Researcher: The target is a hydrogenase maturation protease from Actinomycetota, possibly a single domain of it: MNARDPMGRHTVAPITVIGIGNPYRHDDAAGQVVLAALQTRFAGDARVRLVELDGEPVRMIQSWEGSTRVFIVDAVRSGHEPGTIHRCQADHLTGVAADGVTLGGGHLLGLGEAIDLARALHHLPPALEVLGIEGACFEMGEGLTDAVASACRIVAARLMTEIDRVLAAR

The starting design is a 73-residue minibinder: DEEDARFGVEEIEREFIDKLRERLKRRGRSDDVVTEVVQLVRSFARNNRGDGDAQALVRRFRKLAEVVLFLLQ

Co-folded model of the target and the binder:
């Protein structure tokens, strides 16, 4: 790891938001839809880094390096009502979300494993939070179901507010 | 058959874990860190072992190794 922030500053590291998903599988695009909403607010702001990924764990870890605050947004399949929003801090991820939802599953299993390994090797950012959006439809095709689209708007609004608060307190 | 014997689940796990320990030690990781990482990898592999597919197990170990090796850079 380069000891110097790519931005050349010693006092401010970017807030990183990672949107995970596959835009060609309906609700699996939820993370990327949230990021698109954040881009309308934070485009051109070097203090906020927005990253779209397909869930590959090495690229995810690369994406959070150098950040002190990281949010990851991903769709989940855990049997809860579509549009349910789950929030987990990385230091409490043990395969069970804070509200009792397991973030395991196909691609979230890889996320949880990557986070556990990164923790063991002292590679986590100081603050990493996962926001899971319960999906309804994961078939091939584009477009979110109504419940998931509504949840994405809520998550985007919450993230905008929280990011603004963090930046104001710096 | 030779392919089935070569991909025996216990042998696959032992070979992977031995290589992982060696690489962690070569990169200067403490005994505590080596033990923790090895236990995590065993736990992740065992959680999926009930499916019984040796090739799926090999693919999981390779993915886990890729992540660990990246974290060691």
């Amino acid at each position: 790891m380069n000891a110097r922030d790519p931005m050349g500053r010693h006092t401010v590291a970017p807030i990183t938001v990672i949107g995970i998903g596959n835009p060609y599988r309906h609700d699996d695009a939820a993370g990327q839809v949230v990021l698109a909403a954040l881009q309308t607010r934070f485009a051109g702001d070097a203090r906020v880094r927005l990253v779209e990924l397909d869930g590959e764990p090495v690229r995810m870890i690369q994406s959070w390096e150098g950040s002190t605050r990281v949010f990851i947004v991903d769709a989940v399949r855990s049997g809860h009502e579509p549009g349910t929003i789950h929030r987990c801090q990385a230091d409490h991820l043990t395969g069970v979300a804070a509200d009792g939802v397991t973030l395991g599953g196909g691609h979230l299993l890889g996320l949880g494993e990557a986070i556990d390994l990164a923790r063991a090797l002292h590679h986590l950012p100081p603050a990493l939070e996962v926001l899971g959006i319960e999906g309804a439809c994961f078939e091939m095709g584009e477009g979110l179901t109504d419940a998931v689209a509504s949840a994405c708007r809520i998550v985007a609004a919450r993230l905008m507010t929280e990011i603004d608060r963090v930046l104001a307190a710096r | 058959d030779e392919e089935d014997a070569r991909f025996g689940v216990e042998e696959i796990e032992r070979e992977f874990i031995d290589k992982l320990r060696e690489r962690l030690k070569r990169r200067g990781r403490s005994d505590d860190v080596v033990t923790e990482v090895v236990q995590l990898v065993r736990s992740f592999a065992r959680n999926n072992r009930g499916d019984g597919d040796a090739q799926a197990l090999v693919r999981r170990f390779r993915k886990l190794a890729e992540v660990v090796l990246f974290l060691l850079q």

Where does it sit?

Modeller: Its third and fourth helices lie against two helical stretches of the target, Pro57 to Gln62 and Glu113 to Leu121, and neighbouring loops. The site is largely hydrophobic, with acidic residues at Glu56, Glu113 and Asp116. All structures and outcomes here are computed, with no experimental confirmation.

Researcher: Each design is compared with the best so far, the incumbent. The binder's Val68, in helix 4, rests on the target's Leu117. Would Val68 to Ala be predicted to bind less well?

Modeller: Yes, much less well. Alanine only grazes the target's Leu117 and Leu121. With these neighbours around it, the smaller side chain probably leaves the interface underfilled.

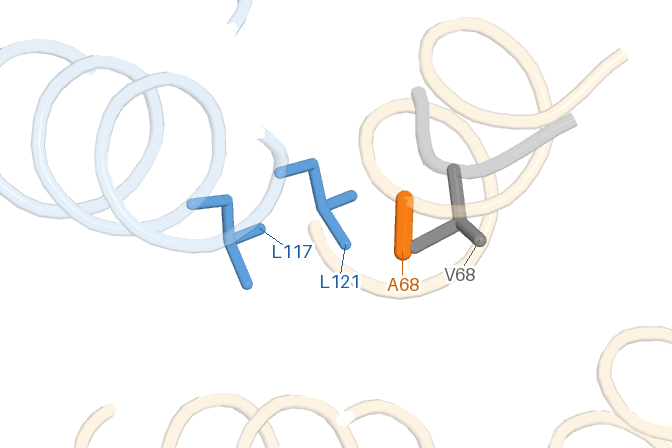
Val68 to Ala near the target's Leu117 and Leu121, with the old side chain gray, the new one orange and target residues blue. Dashes in these pictures mark polar contacts in a single prediction; the text counts only contacts that most of the models share.

Researcher: Leu40, in helix 3, lies against the target's Asp116 and Leu117. Could Leu40 to Val boost predicted binding?

Modeller: Yes, it likely does, and this becomes the incumbent. Valine keeps both partners, while the binder's Phe44, Arg60 and Lys63 gain contact with the target's Leu108–Leu109 loop. A shorter side chain may let the helices settle closer.

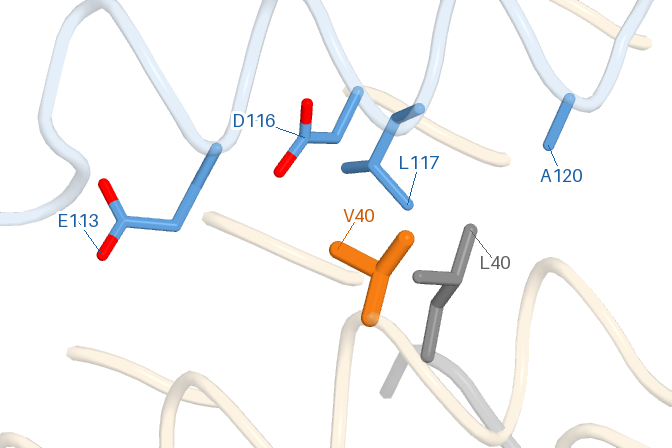
Leu40 to Val beside the target's Glu113, Asp116, Leu117 and Ala120.

Researcher: Take Arg29 to Tyr, Val33 to Ile, Phe44 to Tyr and Phe70 to Leu together. Arg29 and Val33 brush the target near Leu121, Phe44 meets its Leu109 and Glu113, and Phe70 covers its Val58, Ile61 and Gln62. Is that a predicted gain or loss?

Modeller: A large loss. No reliable complex emerges, and the blame can't be assigned to any one change.

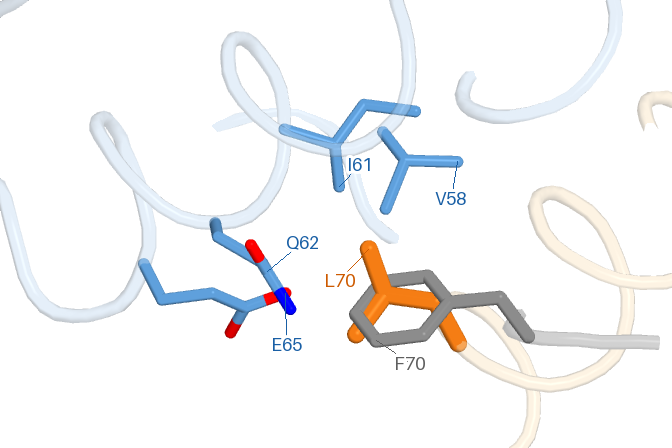
Phe70 to Leu with the target's Val58, Ile61, Gln62 and Glu65.

Researcher: Val67, in helix 4, touches the target's Pro57, Leu109 and Leu117. Is Val67 to Ala modelled as a stronger or weaker binder?

Modeller: Far weaker, and its placement becomes uncertain. Valine bridges separate parts of the site, which alanine is probably too short to do.

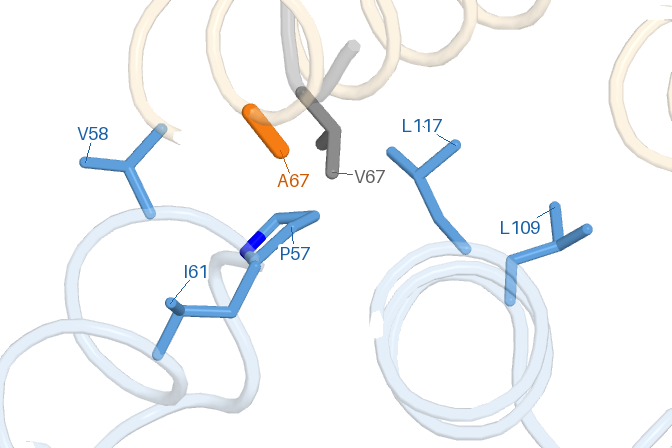
Val67 to Ala among the target's Pro57, Leu109 and Leu117.

Researcher: Val37, in helix 3, sits on the target's Leu121. Gain, loss or no change from Val37 to Arg?

Modeller: A large predicted loss, with no dependable binding mode. A long, charged side chain presumably fits poorly against that leucine.

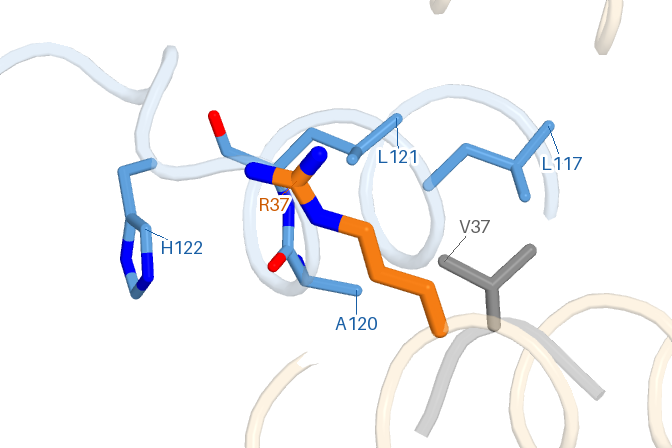
Val37 to Arg, laid onto the incumbent's pose, near the target's Leu117, Ala120 and Leu121.

Researcher: Arg59, in helix 4, just reaches the target's Leu108. Would Arg59 to Met be expected to bind less well?

Modeller: No, about as well, so the incumbent stays. Methionine makes no consistent contact, suggesting that this edge position contributes little.

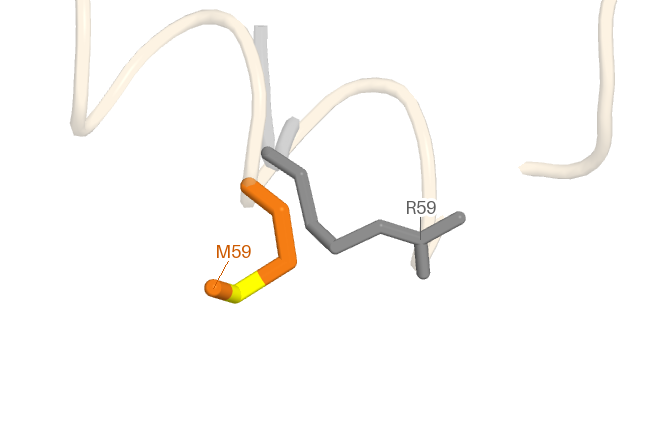
Arg59 to Met, with no target residue close enough to be drawn.

Researcher: Val33, in helix 3, skims the target's Ala120, Leu121 and His122. Could Val33 to Leu boost binding?

Modeller: No, it is predicted to reduce binding sharply. Leucine does settle against the target's Leu121, but the binder's Leu71 loses the target's Ala118. Extra bulk here may disturb the packing nearby.

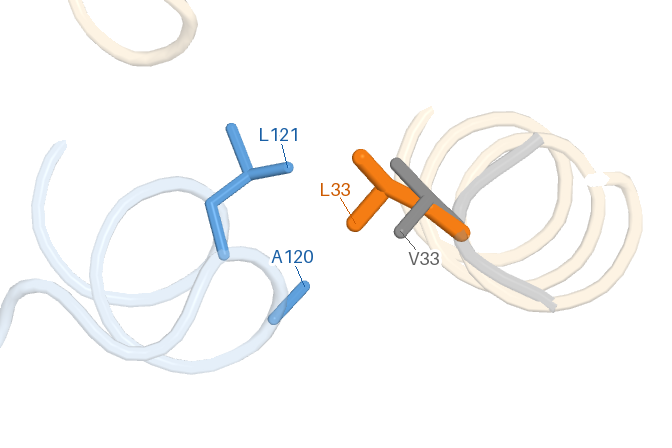
Val33 to Leu by the target's Ala120 and Leu121, with the old binder laid onto the new pose.

Researcher: The incumbent's Val40 contacts the target's Asp116 and Leu117. Would Val40 to Tyr be a gain or a loss?

Modeller: A large computed loss. Tyrosine keeps those partners, reaches the target's Glu113 and hydrogen-bonds to its Asp116, so the contacts alone don't explain it. Since valine also beats leucine here, the position seems to favor a compact side chain.

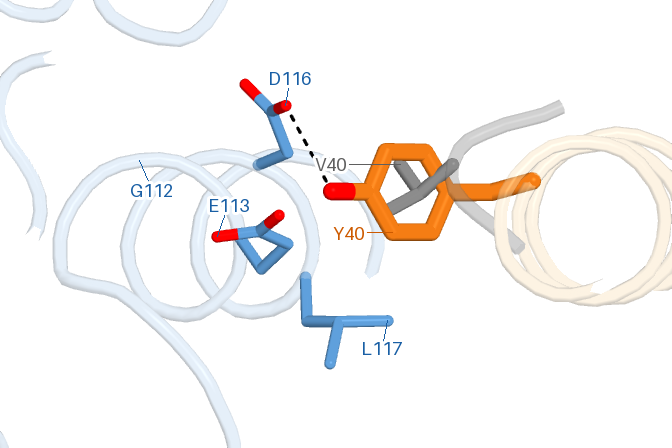
Val40 to Tyr alongside the target's Glu113, Asp116 and Leu117.

Researcher: Phe70, in helix 4, spreads over the target's Val58, Ile61 and Gln62. Is Phe70 to Asp stronger or weaker in the predictions?

Modeller: Much weaker, with no trustworthy pose. Aspartate strips away the ring and brings a negative charge to a mostly nonpolar patch near the target's Glu65, and either could hurt.

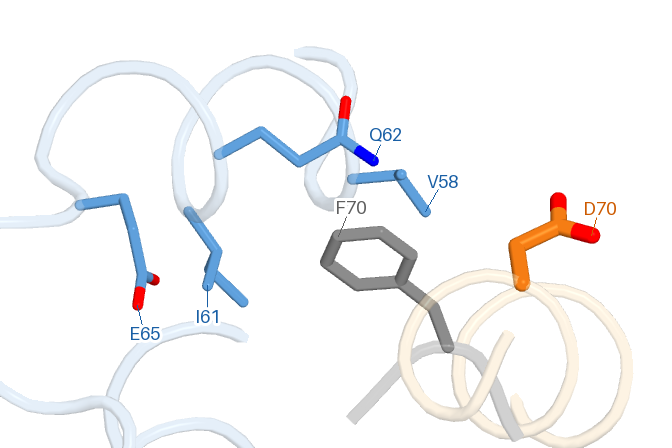
Phe70 to Asp facing the target's Val58, Ile61, Gln62 and Glu65.

Researcher: Consider Val33 to Ala, Lys63 to Arg, Leu71 to Tyr and Leu72 to Ala. Val33 and Leu72 graze the target's Leu121, Lys63 forms a salt bridge with its Glu56, and Leu71 nestles among its Ile61, Leu117, Ala118, Leu121 and His123. Gain, loss or no change?

Modeller: A large predicted loss, and the binder can't be placed with confidence. Tyrosine might overfill the space around position 71, but this design doesn't isolate it.

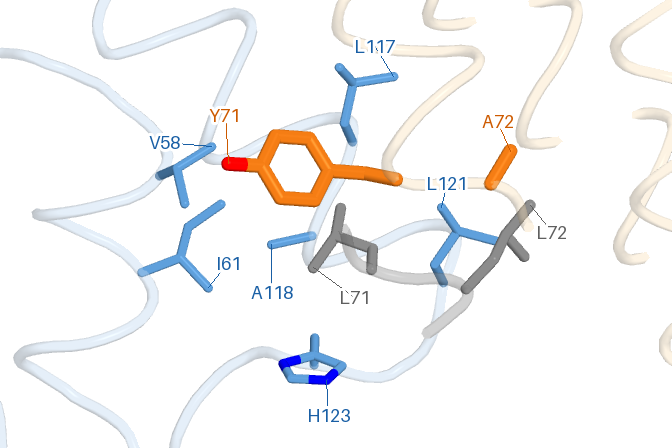
Leu71 to Tyr and Leu72 to Ala, laid onto the incumbent's pose, near the target's Ile61, Leu117, Ala118 and Leu121.

Researcher: Besides pairing with Glu56, the binder's Lys63 lies along the target's Pro57, Leu108 and Leu109. Would Lys63 to Trp bind less well?

Modeller: Yes, far less well by prediction. Tryptophan touches the same residues but cannot make the salt bridge, and the binder's Arg60 slips off the target's Leu108. Lysine probably suits this spot because it combines a greasy stem with a charged tip.

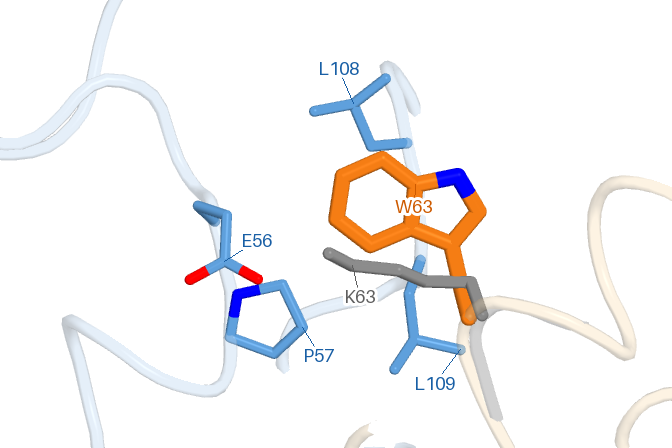
Lys63 to Trp beside the target's Glu56, Pro57, Leu108 and Leu109.

Researcher: Now combine Glu15 to Arg, Phe44 to Val, Leu64 to Phe and Val68 to Ala. Glu15, in helix 2, has no lasting target contact. Phe44 meets the target's Leu109 and Glu113, Leu64 its Leu109 and Leu117, and Val68 its Leu117. Could this boost predicted binding?

Modeller: Yes, it likely does, and the whole set carries forward as the incumbent. Arg15 stays clear of the target, and the other three keep their partners. The binder's Val37 gains the target's Leu117, Asn47 hydrogen-bonds to the target's Glu113, and Leu71 makes a backbone hydrogen bond with the target's His123. Arg60 loses its hydrogen bond to the backbone of the target's Leu108.

No single change earns the credit. Ala68 is costly by itself in the starting design, so context matters. Perhaps the larger Phe64 uses room freed at 44 and 68.

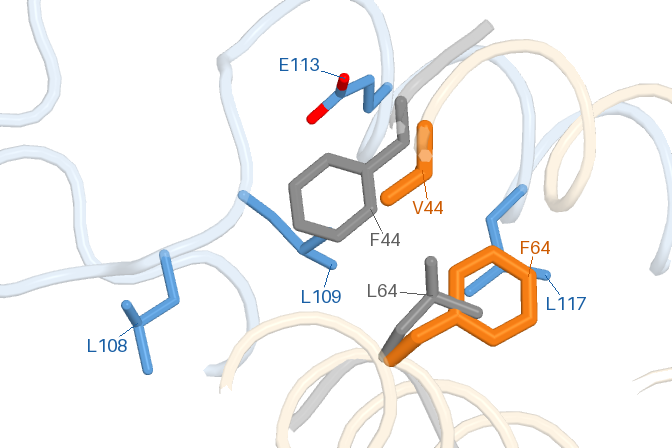
Phe44 to Val and Leu64 to Phe against the target's Leu108, Leu109, Glu113 and Leu117.

Researcher: What about Leu24 to Tyr, Val44 to Asn, Phe64 to Asn and Val67 to Phe? Leu24 is in faint contact with the target's Leu121. The others all touch its Leu109, with Phe64 and Val67 also on its Leu117. A gain or a loss?

Modeller: A large modelled loss. Phe67 reaches further across the target and Asn44 hydrogen-bonds to the backbone of the target's Glu113, but neither asparagine holds the target's Leu109. The binder's Asn47 also loses its hydrogen bond. Thinner hydrophobic cover on the loop is plausible, though crowding by Phe67 could contribute.

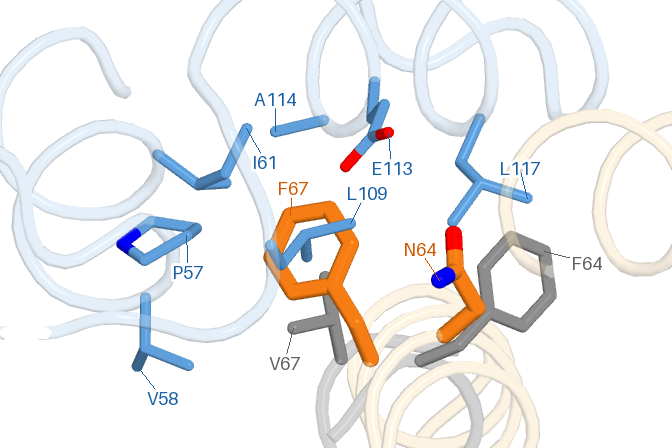
Val67 to Phe and Phe64 to Asn among the target's Pro57, Ile61, Leu109 and Leu117.

Researcher: Phe64, in helix 4, presses on the target's Leu109 and Leu117. Is Phe64 to Trp expected to be stronger or weaker?

Modeller: Far weaker, with no convincing complex. The double ring is probably too large for a space that accepts leucine or phenylalanine.

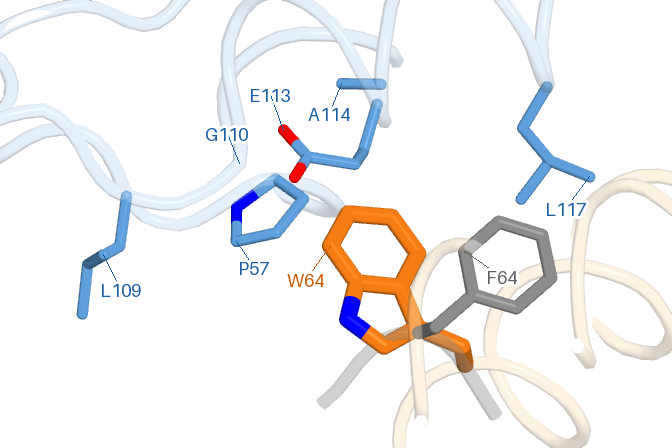
Phe64 to Trp near the target's Leu109, Glu113, Ala114 and Leu117.

Researcher: Leu71, in helix 4, is surrounded by the target's Ile61, Leu117, Ala118, Leu121 and His123. Gain, loss or no change from Leu71 to Lys?

Modeller: A large predicted loss, and the pose becomes unreliable. Lysine would likely bury a charge in hydrophobic surroundings with no acidic partner.

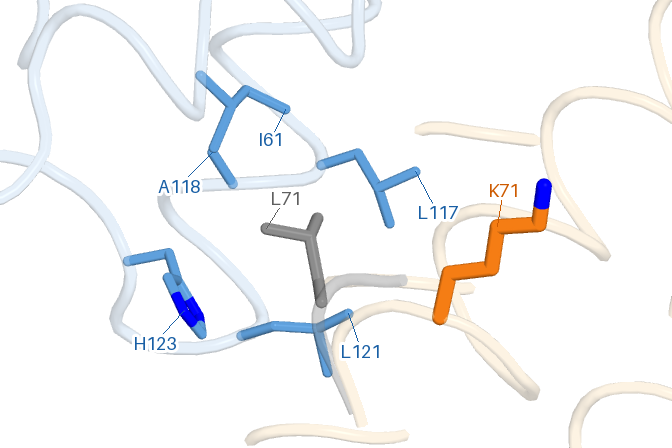
Leu71 to Lys, laid onto the incumbent's pose, among the target's Ile61, Leu117, Ala118, Leu121 and His123.

Researcher: Which design is best overall?

Modeller: The one carrying Glu15 to Arg, Leu40 to Val, Phe44 to Val, Leu64 to Phe and Val68 to Ala. It is predicted to bind far better than the start, with a confidently modelled interface. Its sequence is: DEEDARFGVEEIERRFIDKLRERLKRRGRSDDVVTEVVQVVRSVARNNRGDGDAQALVRRFRKFAEVALFLLQ

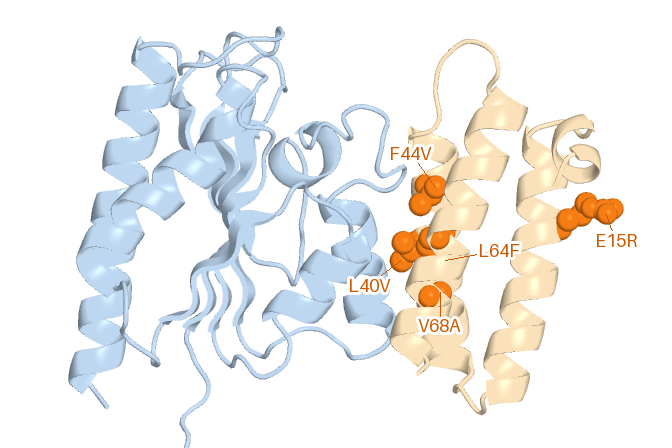
The final complex, with the target pale blue, the binder pale orange and side chains that differ from the start as orange spheres.

Researcher: What does this target want from a binder?

Modeller: The predictions favor closely fitted hydrophobic side chains over the target's Ile61, Leu109, Leu117 and Leu121. On the binder's helix 4, that means Phe64, Val67, Phe70 and Leu71, with Lys63 pairing with the target's Glu56. On helix 3, they favor compact valines at 33, 37 and 40. Val44, Phe64 and Ala68 are supported only as a set, alongside Arg15.

The predictions disfavor charge at binder positions 37, 70 and 71, extra bulk at 33 and 40, tryptophan at 63 or 64, and shrinking 67 or, on its own, 68. An added contact or hydrogen bond is not enough if the side chain fits its space poorly.